An antibody Fv against a DUF424 family protein

A histidine on one of the strands of the target, a DUF424 family protein from Thermoprotei, sits in a site that mixes leucines and isoleucines with charged residues.

Target sequence: MTNPLRCYYYPNIALSSTCIVVEERWCYVKVHRKGRDVLVAVCDEALLGREIQAGDLRLRVKEEFYGGVRVRVSEIASYLEEATIVNALGNDVVSELAKLIEVVMDAAVDIGGVLHVQLLLR

Starting design: VH: QVQLRESGPGLVKPSQTLSLTCTVSGDPKSLFKHYLNWIRQRPGRGLEWIGYIFFDEFTAYNPSLRSRIAISLETAKNQLSLRLSSVSAADTAIYYCARQPMPYRRRKGKKGFDFWGQGTLVTVSS VL: DIQMTQSPSSLSASVGDRVTITCRASHNNSNLLNWYQQKPGKAPKLLIYATSNLQSGVPSRFSGSGSRTDFTLTISSLQPEDFAAYYCQQSFGGIYTFGQGTRLEIK

A model of the two together, with the target as the first chain:
């Protein structure tokens, strides 16, 4: 399945109806609730079901943990409103999270070119 | 109060697989908020980190032992497991499990191992 | 991974002494350096995390300092209960390493 494409018109392109195509990035978001804890597990779409390994670091990207609803990476922020814990896997979702939380890149672990971060939010 | 307790056989023969469990009791919600670690200490030696696992089954292993380690988590039983294959006398040690808190969004730096089990001695002998 | 070298391997001191133990990392570890105390027959106890943060319940005579590759644990006035083994431990990059330990003995 390919990402749906969006067409945007730039206002500064005079006398032209030029469409600039922007590729949407997708992820899976699953919410885990236990008592007062709300863990938001989010991973890049392409990673679900894969095994990520770099030498001594290993993660199997299980559907039971990450396999939730498919959303745009840009929509992750809304899920963090209720979250007490975030677990993010993949360079697109971690980069988006880093725009929202300053320490993300310092706390991330690199698993063979794939970033993984886990943080307590509140 | 959170408690960690290691259990397993006290004696293992050379070339066999050492299997240990660590049971986390008290506050089982800690599985969402903590990494669970295995550490060992050979007689007269210092501490040696073996590996950790988190609730999402992310694992990290000591490079010198990696080919022989398998760490797993059975969340329904709040049990951490260690399997160490092809053991020799060099694997005789006290084995500890320990808990490590996850960092907060506003704090720099990882926490250390704040709660430890009492340890269990495993002897590898014919 | 990051190698940790602890100095000295053992040291003798008297009650009331100021004691320092050093730990050197082979690479900059972003100050992700912890200190543990271990008494005979007991599990280790966390003293200091992230270079300089005192763990709850640890006496204020313990302090940690350092940066990049060089780290120090200081006991400002040694007490009888402080005779133990001490270990540094780094946690940068997801792979952890302990120093080889320092045994602190009564003089």
């Amino acid at each position: 399945m390919t990402n749906p494409l969006r067409c945007y018109y730039y206002p500064n392109i005079a006398l032209s109806s030029t469409c600039i195509v922007v590729e949407e990035r997708w992820c899976y978001v699953k919410v885990h609730r236990k008592g007062r804890d709300v863990l938001v597990a989010v991973c890049d779409e392409a990673l679900l079901g894969r095994e990520i390994q770099a030498g001594d670091l290993r993660l199997r990207v299980k559907e039971e943990f990450y396999g939730g609803v498919r959303v745009r990476v840009s929509e992750i922020a809304s899920y963090l409103e209720e979250a007490t814990i975030v677990n993010a896997l993949g360079n697109d979702v971690v980069s988006e999270l880093a725009k929202l939380i300053e320490v993300v890149m310092d706390a991330a672990v690199d698993i063979g070119g794939v970033l993984h971060v886990q943080l307590l939010l509140r | 109060q959170v408690q960690l307790r290691e259990s397993g056989p006290g004696l293992v023969k050379p070339s066999q697989t050492l299997s240990l469990t660590c049971t986390v009791s008290g506050d089982p919600k800690s599985l969402f908020k903590h990494y669970l670690n295995w550490i060992r200490q050979r007689p007269g030696r210092g501490l040696e980190w073996i590996g950790y696992i988190f609730f999402d089954e992310f694992t990290a292993y000591n490079p010198s032992l990696r080919s022989r380690i398998a760490i797993s988590l059975e969340t329904a039983k709040n049990q951490l497991s260690l399997r160490l294959s092809s053991v020799s006398a060099a694997d005789t040690a006290i084995y500890y499990c320990a808990r490590q808190p996850m960092p907060y969004r506003r704090r720099k730096g990882k926490k250390g191992f704040d709660f430890w089990g009492q340890g269990t001695l495993v002897t590898v002998s014919s | 991974d990051i190698q940790m070298t602890q100095s000295p391997s053992s040291l003798s001191a008297s009650v009331g002494d100021r004691v320092t133990i050093t730990c050197r990392a082979s690479h900059n570890n972003s100050n992700l350096l912890n200190w543990y105390q271990q008494k005979p027959g007991k599990a280790p106890k966390l003293l200091i995390y992230a270079t300089s943060n005192l763990q709850s319940g640890v006496p204020s005579r313990f302090s940690g300092s350092g940066s990049r590759t060089d780290f120090t644990l200081t006991i400002s006035s040694l007490q009888p209960e402080d005779f133990a083994a001490y270990y540094c431990q780094q946690s940068f990059g997801g792979i952890y390493t302990f120093g080889q330990g320092t045994r602190l003995e009564i003089k």

All structures and binding outcomes here were computed, not measured. Numbering is sequential along each chain; H: and L: mark the binder's heavy and light chains, and unprefixed residues are the target's.

At the start, CDR-H2 lay beside that histidine, His116, and paired its backbone with Asp56 and Arg58. CDR-H1 faced Lys34 and Asp37, while CDR-H3 ran along Leu120. Each trial was built on and compared with the current lead, initially the starting design.

1. H:F58L was predicted to impair binding severely and was discarded. H:Phe58, in CDR-H2, had rested against Leu57, Arg58, Leu59, Ile111 and His116; leucine retained only Leu59. Although still hydrophobic, it probably lacked the reach and flat face needed to span this largely nonpolar patch.

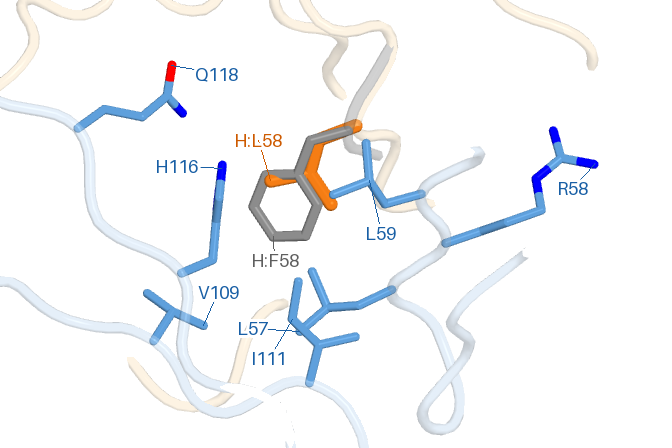
H:F58L near Leu57, Leu59, Ile111 and His116, with the old side chain gray, the new one orange and target residues blue. In every panel, a dashed line is a polar contact in that particular model; some don't hold up in repeat predictions, and the text doesn't count them.

2. L:L32R+L:G94A outperformed the starting design in silico and became the current lead. In CDR-L1, leucine had made no lasting contact, whereas L:Arg32 formed a salt bridge with Asp106 and hydrogen-bonded to its backbone. In CDR-L3, glycine had only grazed Leu57, while L:Ala94 set its methyl against Leu57 and Val109. Either the charge pairing or the hydrophobic contact could explain the gain.

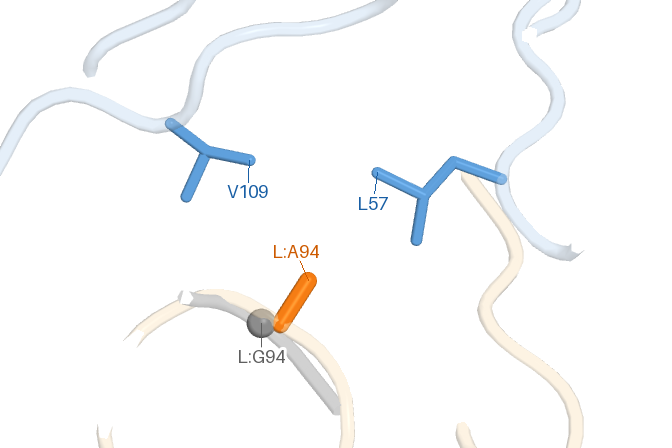
L:G94A beside Leu57 and Val109.

3. With H:T59G+H:P103M, the design underperformed badly in silico, and neither swap was kept. Methionine preserved the CDR-H3 proline's contact with Ala107 and backbone hydrogen bond to Leu120. Glycine lost H:Thr59's backbone pairing with Arg58, and neighbouring H:Phe58 left Leu57 and Arg58. A more flexible glycine may have loosened CDR-H2, though removing the proline could also have contributed.

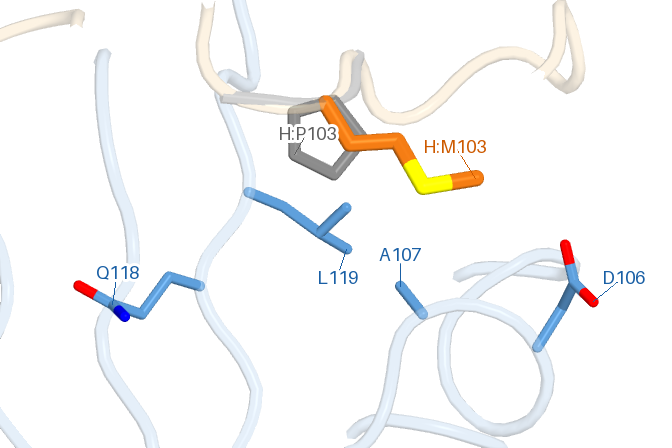
H:P103M with Asp106, Ala107, Gln118 and Leu119.

4. H:F32L+H:F58D was predicted to impair binding drastically and was dropped. H:Phe32, in CDR-H1, had touched Lys34, Asp37, Leu39 and Ile85, while H:Phe58 covered the patch around Leu59. The variant could not be placed reliably, so its contacts are unknown. A carboxylate among leucines and isoleucine would be costly, but both rings were removed together.

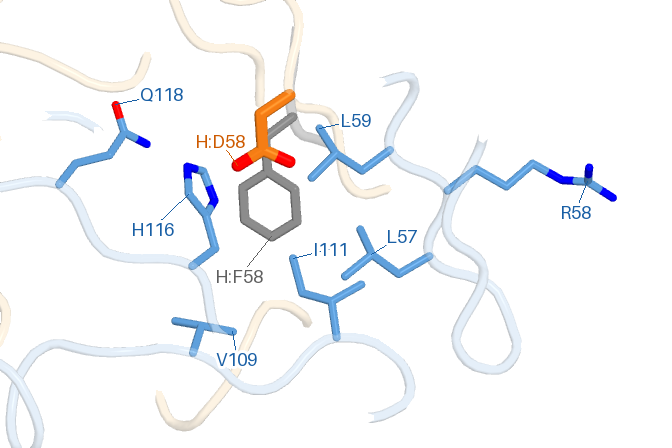
H:F58D with Leu57, Leu59, Ile111 and His116.

5. H:K33R was predicted to improve binding and gave the new current lead. Arginine preserved this CDR-H1 lysine's salt bridge with Asp37 and contact with Leu120, and added a hydrogen bond to the backbone of Arg122. Its broad guanidinium group probably helped by serving both polar partners at once.

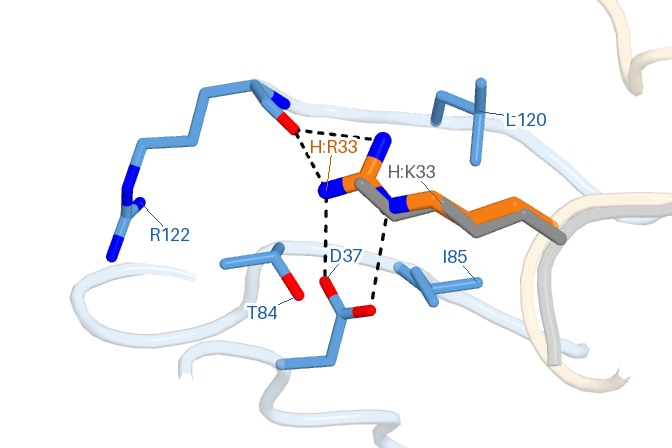
H:K33R with Asp37, Leu120 and Arg122.

6. H:F55L+L:A94L underperformed the current lead in silico and was set aside. L:Leu94 reached Ile111 as well as Leu57 and Val109. In CDR-H2, however, H:Leu55 lost the phenylalanine's contact with Phe65 and merely brushed Leu39, while adjacent H:Asp56 lost its hydrogen bonds to Tyr66 and Asn87. Those losses may have outweighed the added hydrophobic contact, but which swap caused them was unclear.

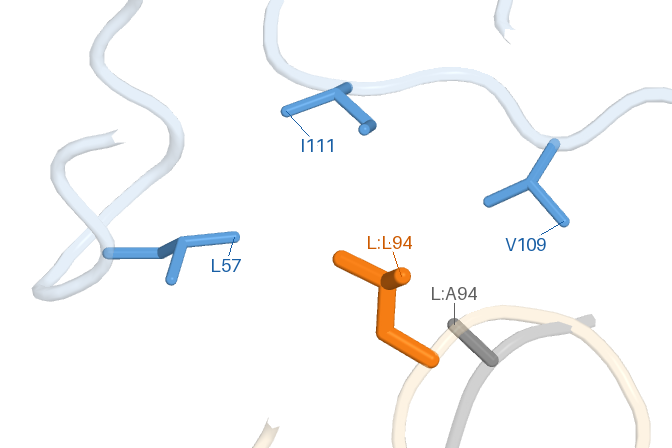
L:A94L beside Leu57, Val109 and Ile111.

7. For H:F58W+H:Y61H the prediction was impaired binding, so the current lead stood. Tryptophan held Leu59 and His116 but exchanged Leu57, Arg58 and Ile111 for Phe65 and Tyr66. H:His61 lost the backbone hydrogen bond that tyrosine had made to the target's Asp56. Farther away, H:Phe32 left Asp37, Leu39 and Ile85, suggesting a disturbance beyond CDR-H2.

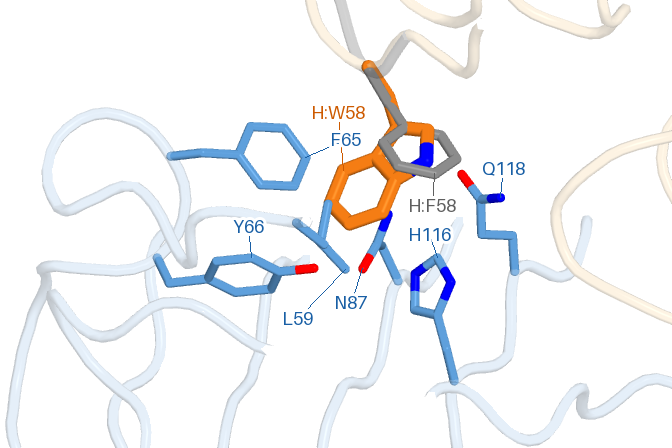
H:F58W near Leu59, Phe65, Tyr66 and His116, with the old binder laid onto the new pose.

8. H:D56A underperformed in silico and was not retained. H:Asp56 had lain against Phe65 and hydrogen-bonded to Tyr66, Asn87 and His116. Alanine, which has no polar side chain, only skimmed Lys34. The binder shifted, with H:Phe55 moving onto His32, Lys34 and Leu39 as H:Phe32 lost contacts. The carboxylate's hydrogen bonds had probably fixed the loop's position.

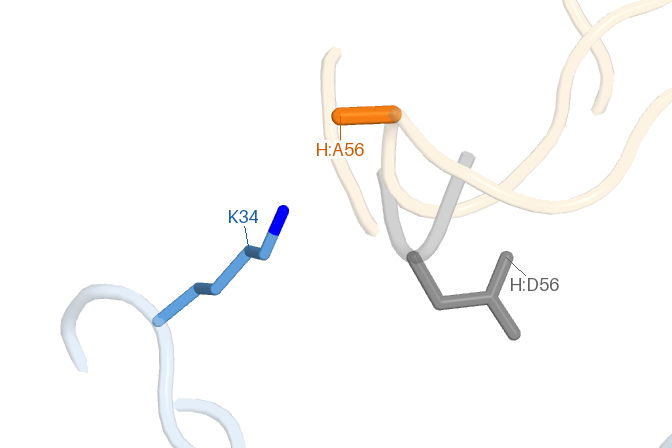
H:D56A near Lys34, with the old binder laid onto the new pose.

9. H:F58W alone was predicted to impair binding and was rejected. The indole touched Leu59, Tyr66 and His116 but gave up Leu57, Arg58 and Ile111. The binder moved, again drawing H:Phe32 off Asp37, Leu39 and Ile85. Tryptophan was thus unfavourable even without H:Y61H, probably because it was too bulky to sit where phenylalanine had.

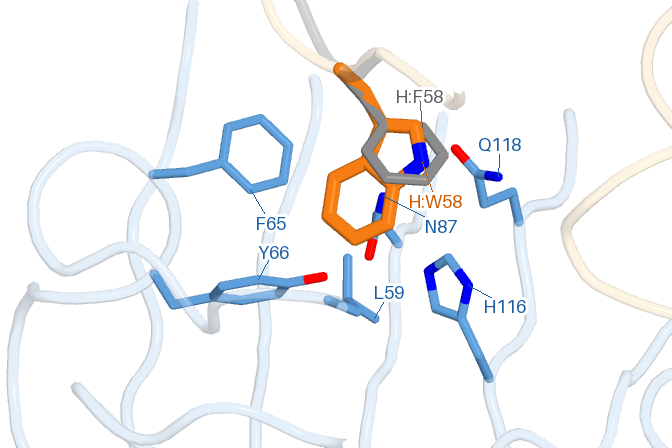
H:F58W near Leu59, Tyr66 and His116, with the old binder laid onto the new pose.

10. H:K29N+H:Y104T outperformed the current lead in silico and replaced it. H:Lys29, in CDR-H1, had touched Asp37 but brought its positive charge close to Arg36. Neutral asparagine avoided that repulsion and hydrogen-bonded to Asp37 and the backbone of Lys34. In CDR-H3, threonine touched Leu120 as tyrosine had. The contacts point to the asparagine, although it was not tested alone.

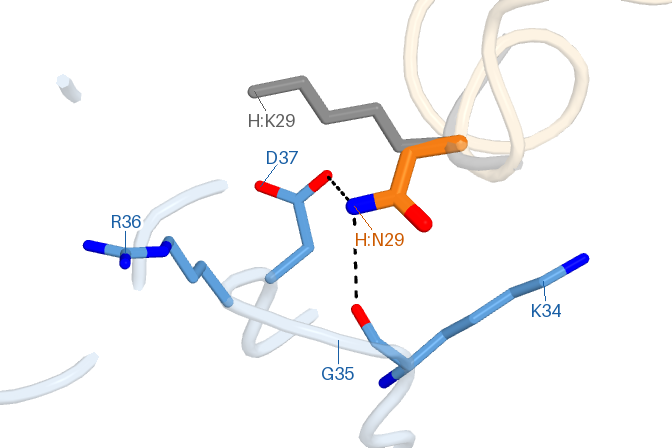
H:K29N with Lys34, Gly35, Arg36 and Asp37.

11. H:R33Y+L:A94H was predicted to impair binding sharply, and both swaps were discarded. Tyrosine hydrogen-bonded to Asp37 and touched Ile85 and Leu120, but lost arginine's salt bridge and its bond to the Arg122 backbone. H:Asn29 also lost its bond to Lys34. L:His94 kept alanine's partners, placing a polar ring against Leu57 and Val109. Both the missing charge and that mismatch may have mattered.

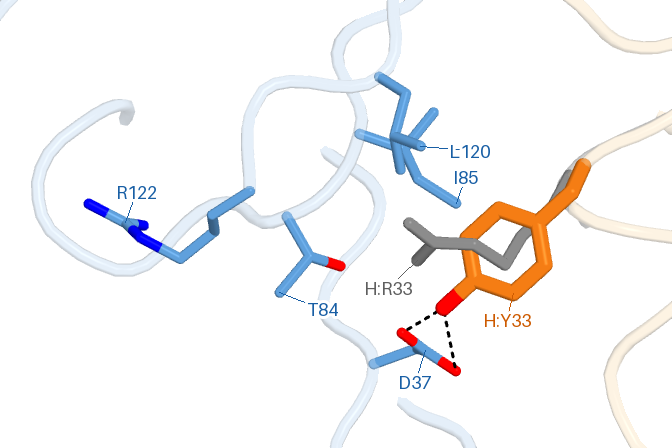
H:R33Y with Asp37, Ile85, Leu120 and Arg122.

12. H:F32I+H:F55G underperformed in silico, leaving the current lead in place. Isoleucine kept Lys34, Asp37 and Ile85 but missed His32 and Leu39, which the ring had reached. Glycine had no side chain to lay against Phe65. H:Pro28 and H:Asn29 also lost their hydrogen bonds to Lys34, so the smaller residues may have left both loops less well seated.

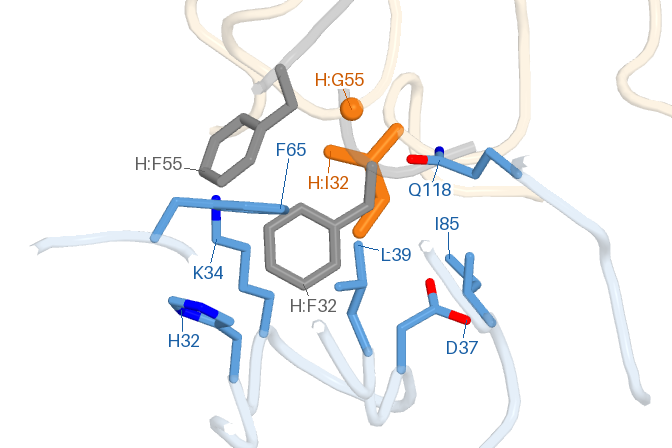
H:F32I+H:F55G with His32, Lys34, Leu39, Phe65 and Ile85.

13. H:F55L+H:M102L was predicted to improve binding and was carried forward as the current lead. Unlike in trial 6, H:Leu55 stayed against Phe65, and H:Asp56 kept its hydrogen bonds. In CDR-H3, H:Leu102 touched Gln118 and Leu120 as methionine had. Nearby, H:Pro103 gained Leu119, while H:Phe58 lost Arg58. These modest changes did not clearly explain the gain or assign it to either swap.

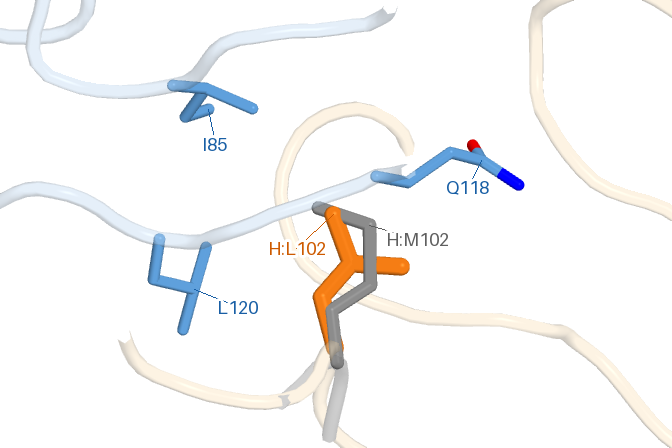
H:M102L with Ile85, Gln118 and Leu120.

14. L:A94P+L:I95A left predicted binding essentially unchanged and was not adopted. Proline kept alanine's contact with Leu57 but lost Val109. L:Ile95 had made only glancing contact with the target's Asp56 and Leu57, and alanine made none that persisted. This part of CDR-L3 appeared peripheral enough to tolerate small losses.

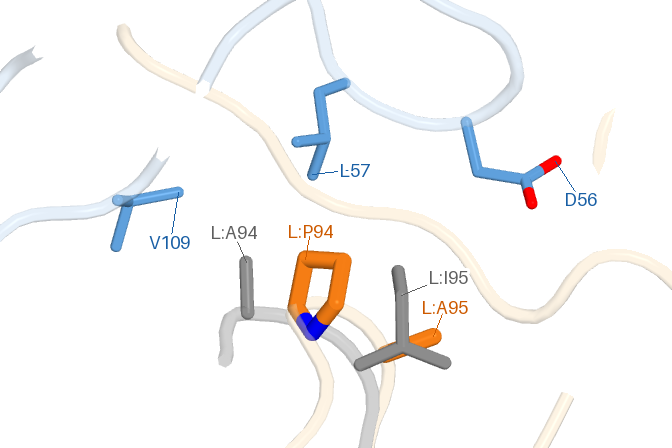
L:A94P+L:I95A beside the target's Asp56, Leu57 and Val109.

15. H:N29R+H:D56M underperformed the current lead in silico and was dropped. Arginine formed a salt bridge with Asp37, but lost asparagine's bond to Lys34 and again put positive charge beside Arg36. Methionine lay against Glu64 and Phe65 without replacing the aspartate's hydrogen bonds to Tyr66, Asn87 and His116. Both swaps plausibly cost something, in keeping with trials 8 and 10.

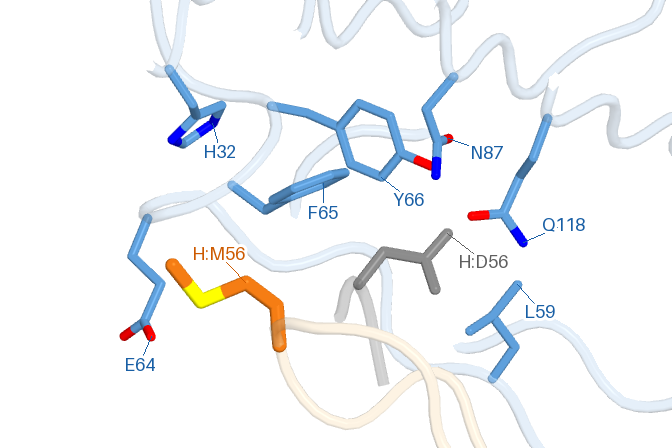
H:D56M with Glu64, Phe65, Tyr66 and Asn87.

The best design came from trial 13 and carried H:K29N+H:K33R+H:F55L+H:M102L+H:Y104T+L:L32R+L:G94A. Its interface was modelled with confidence, and it far outperformed the start in silico.

Final design: VH: QVQLRESGPGLVKPSQTLSLTCTVSGDPNSLFRHYLNWIRQRPGRGLEWIGYIFLDEFTAYNPSLRSRIAISLETAKNQLSLRLSSVSAADTAIYYCARQPLPTRRRKGKKGFDFWGQGTLVTVSS VL: DIQMTQSPSSLSASVGDRVTITCRASHNNSNRLNWYQQKPGKAPKLLIYATSNLQSGVPSRFSGSGSRTDFTLTISSLQPEDFAAYYCQQSFGAIYTFGQGTRLEIK

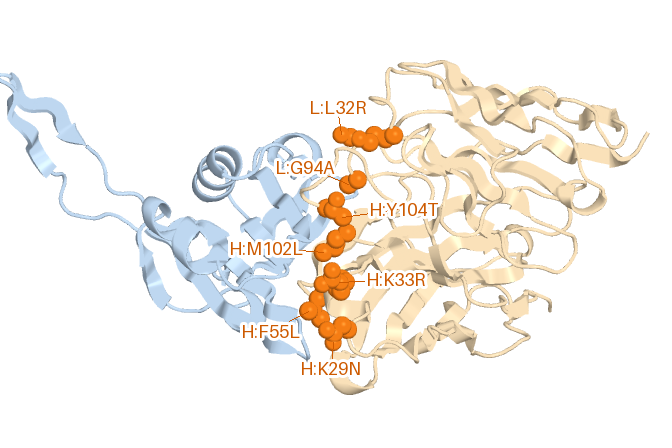
The final complex, with the target pale blue, the binder pale orange and side chains that differ from the start as orange spheres.

For this target, the predictions favoured a core built on CDR-H2: H:Phe58 across Leu57, Leu59, Ile111 and His116, and H:Asp56 hydrogen-bonding to Tyr66, Asn87 and His116. Backbone bonds from H:Thr59 and H:Tyr61 supported it, while H:Pro103 and H:Arg105 paired with the Leu120 backbone.

In CDR-H1 they favoured arginine at H:33, linking Asp37 to the Arg122 backbone. Evidence from paired swaps also supported phenylalanine at H:32, a neutral hydrogen-bonding residue at H:29, leucines at H:55 and H:102, arginine at L:32 facing Asp106, and a small nonpolar residue at L:94.

The predictions argued against a smaller, larger or charged side chain at H:58 and a nonpolar one at H:56. Less directly, they disfavoured glycine at H:55 or H:59, loss of the charge at H:33, and a positive side chain next to Arg36.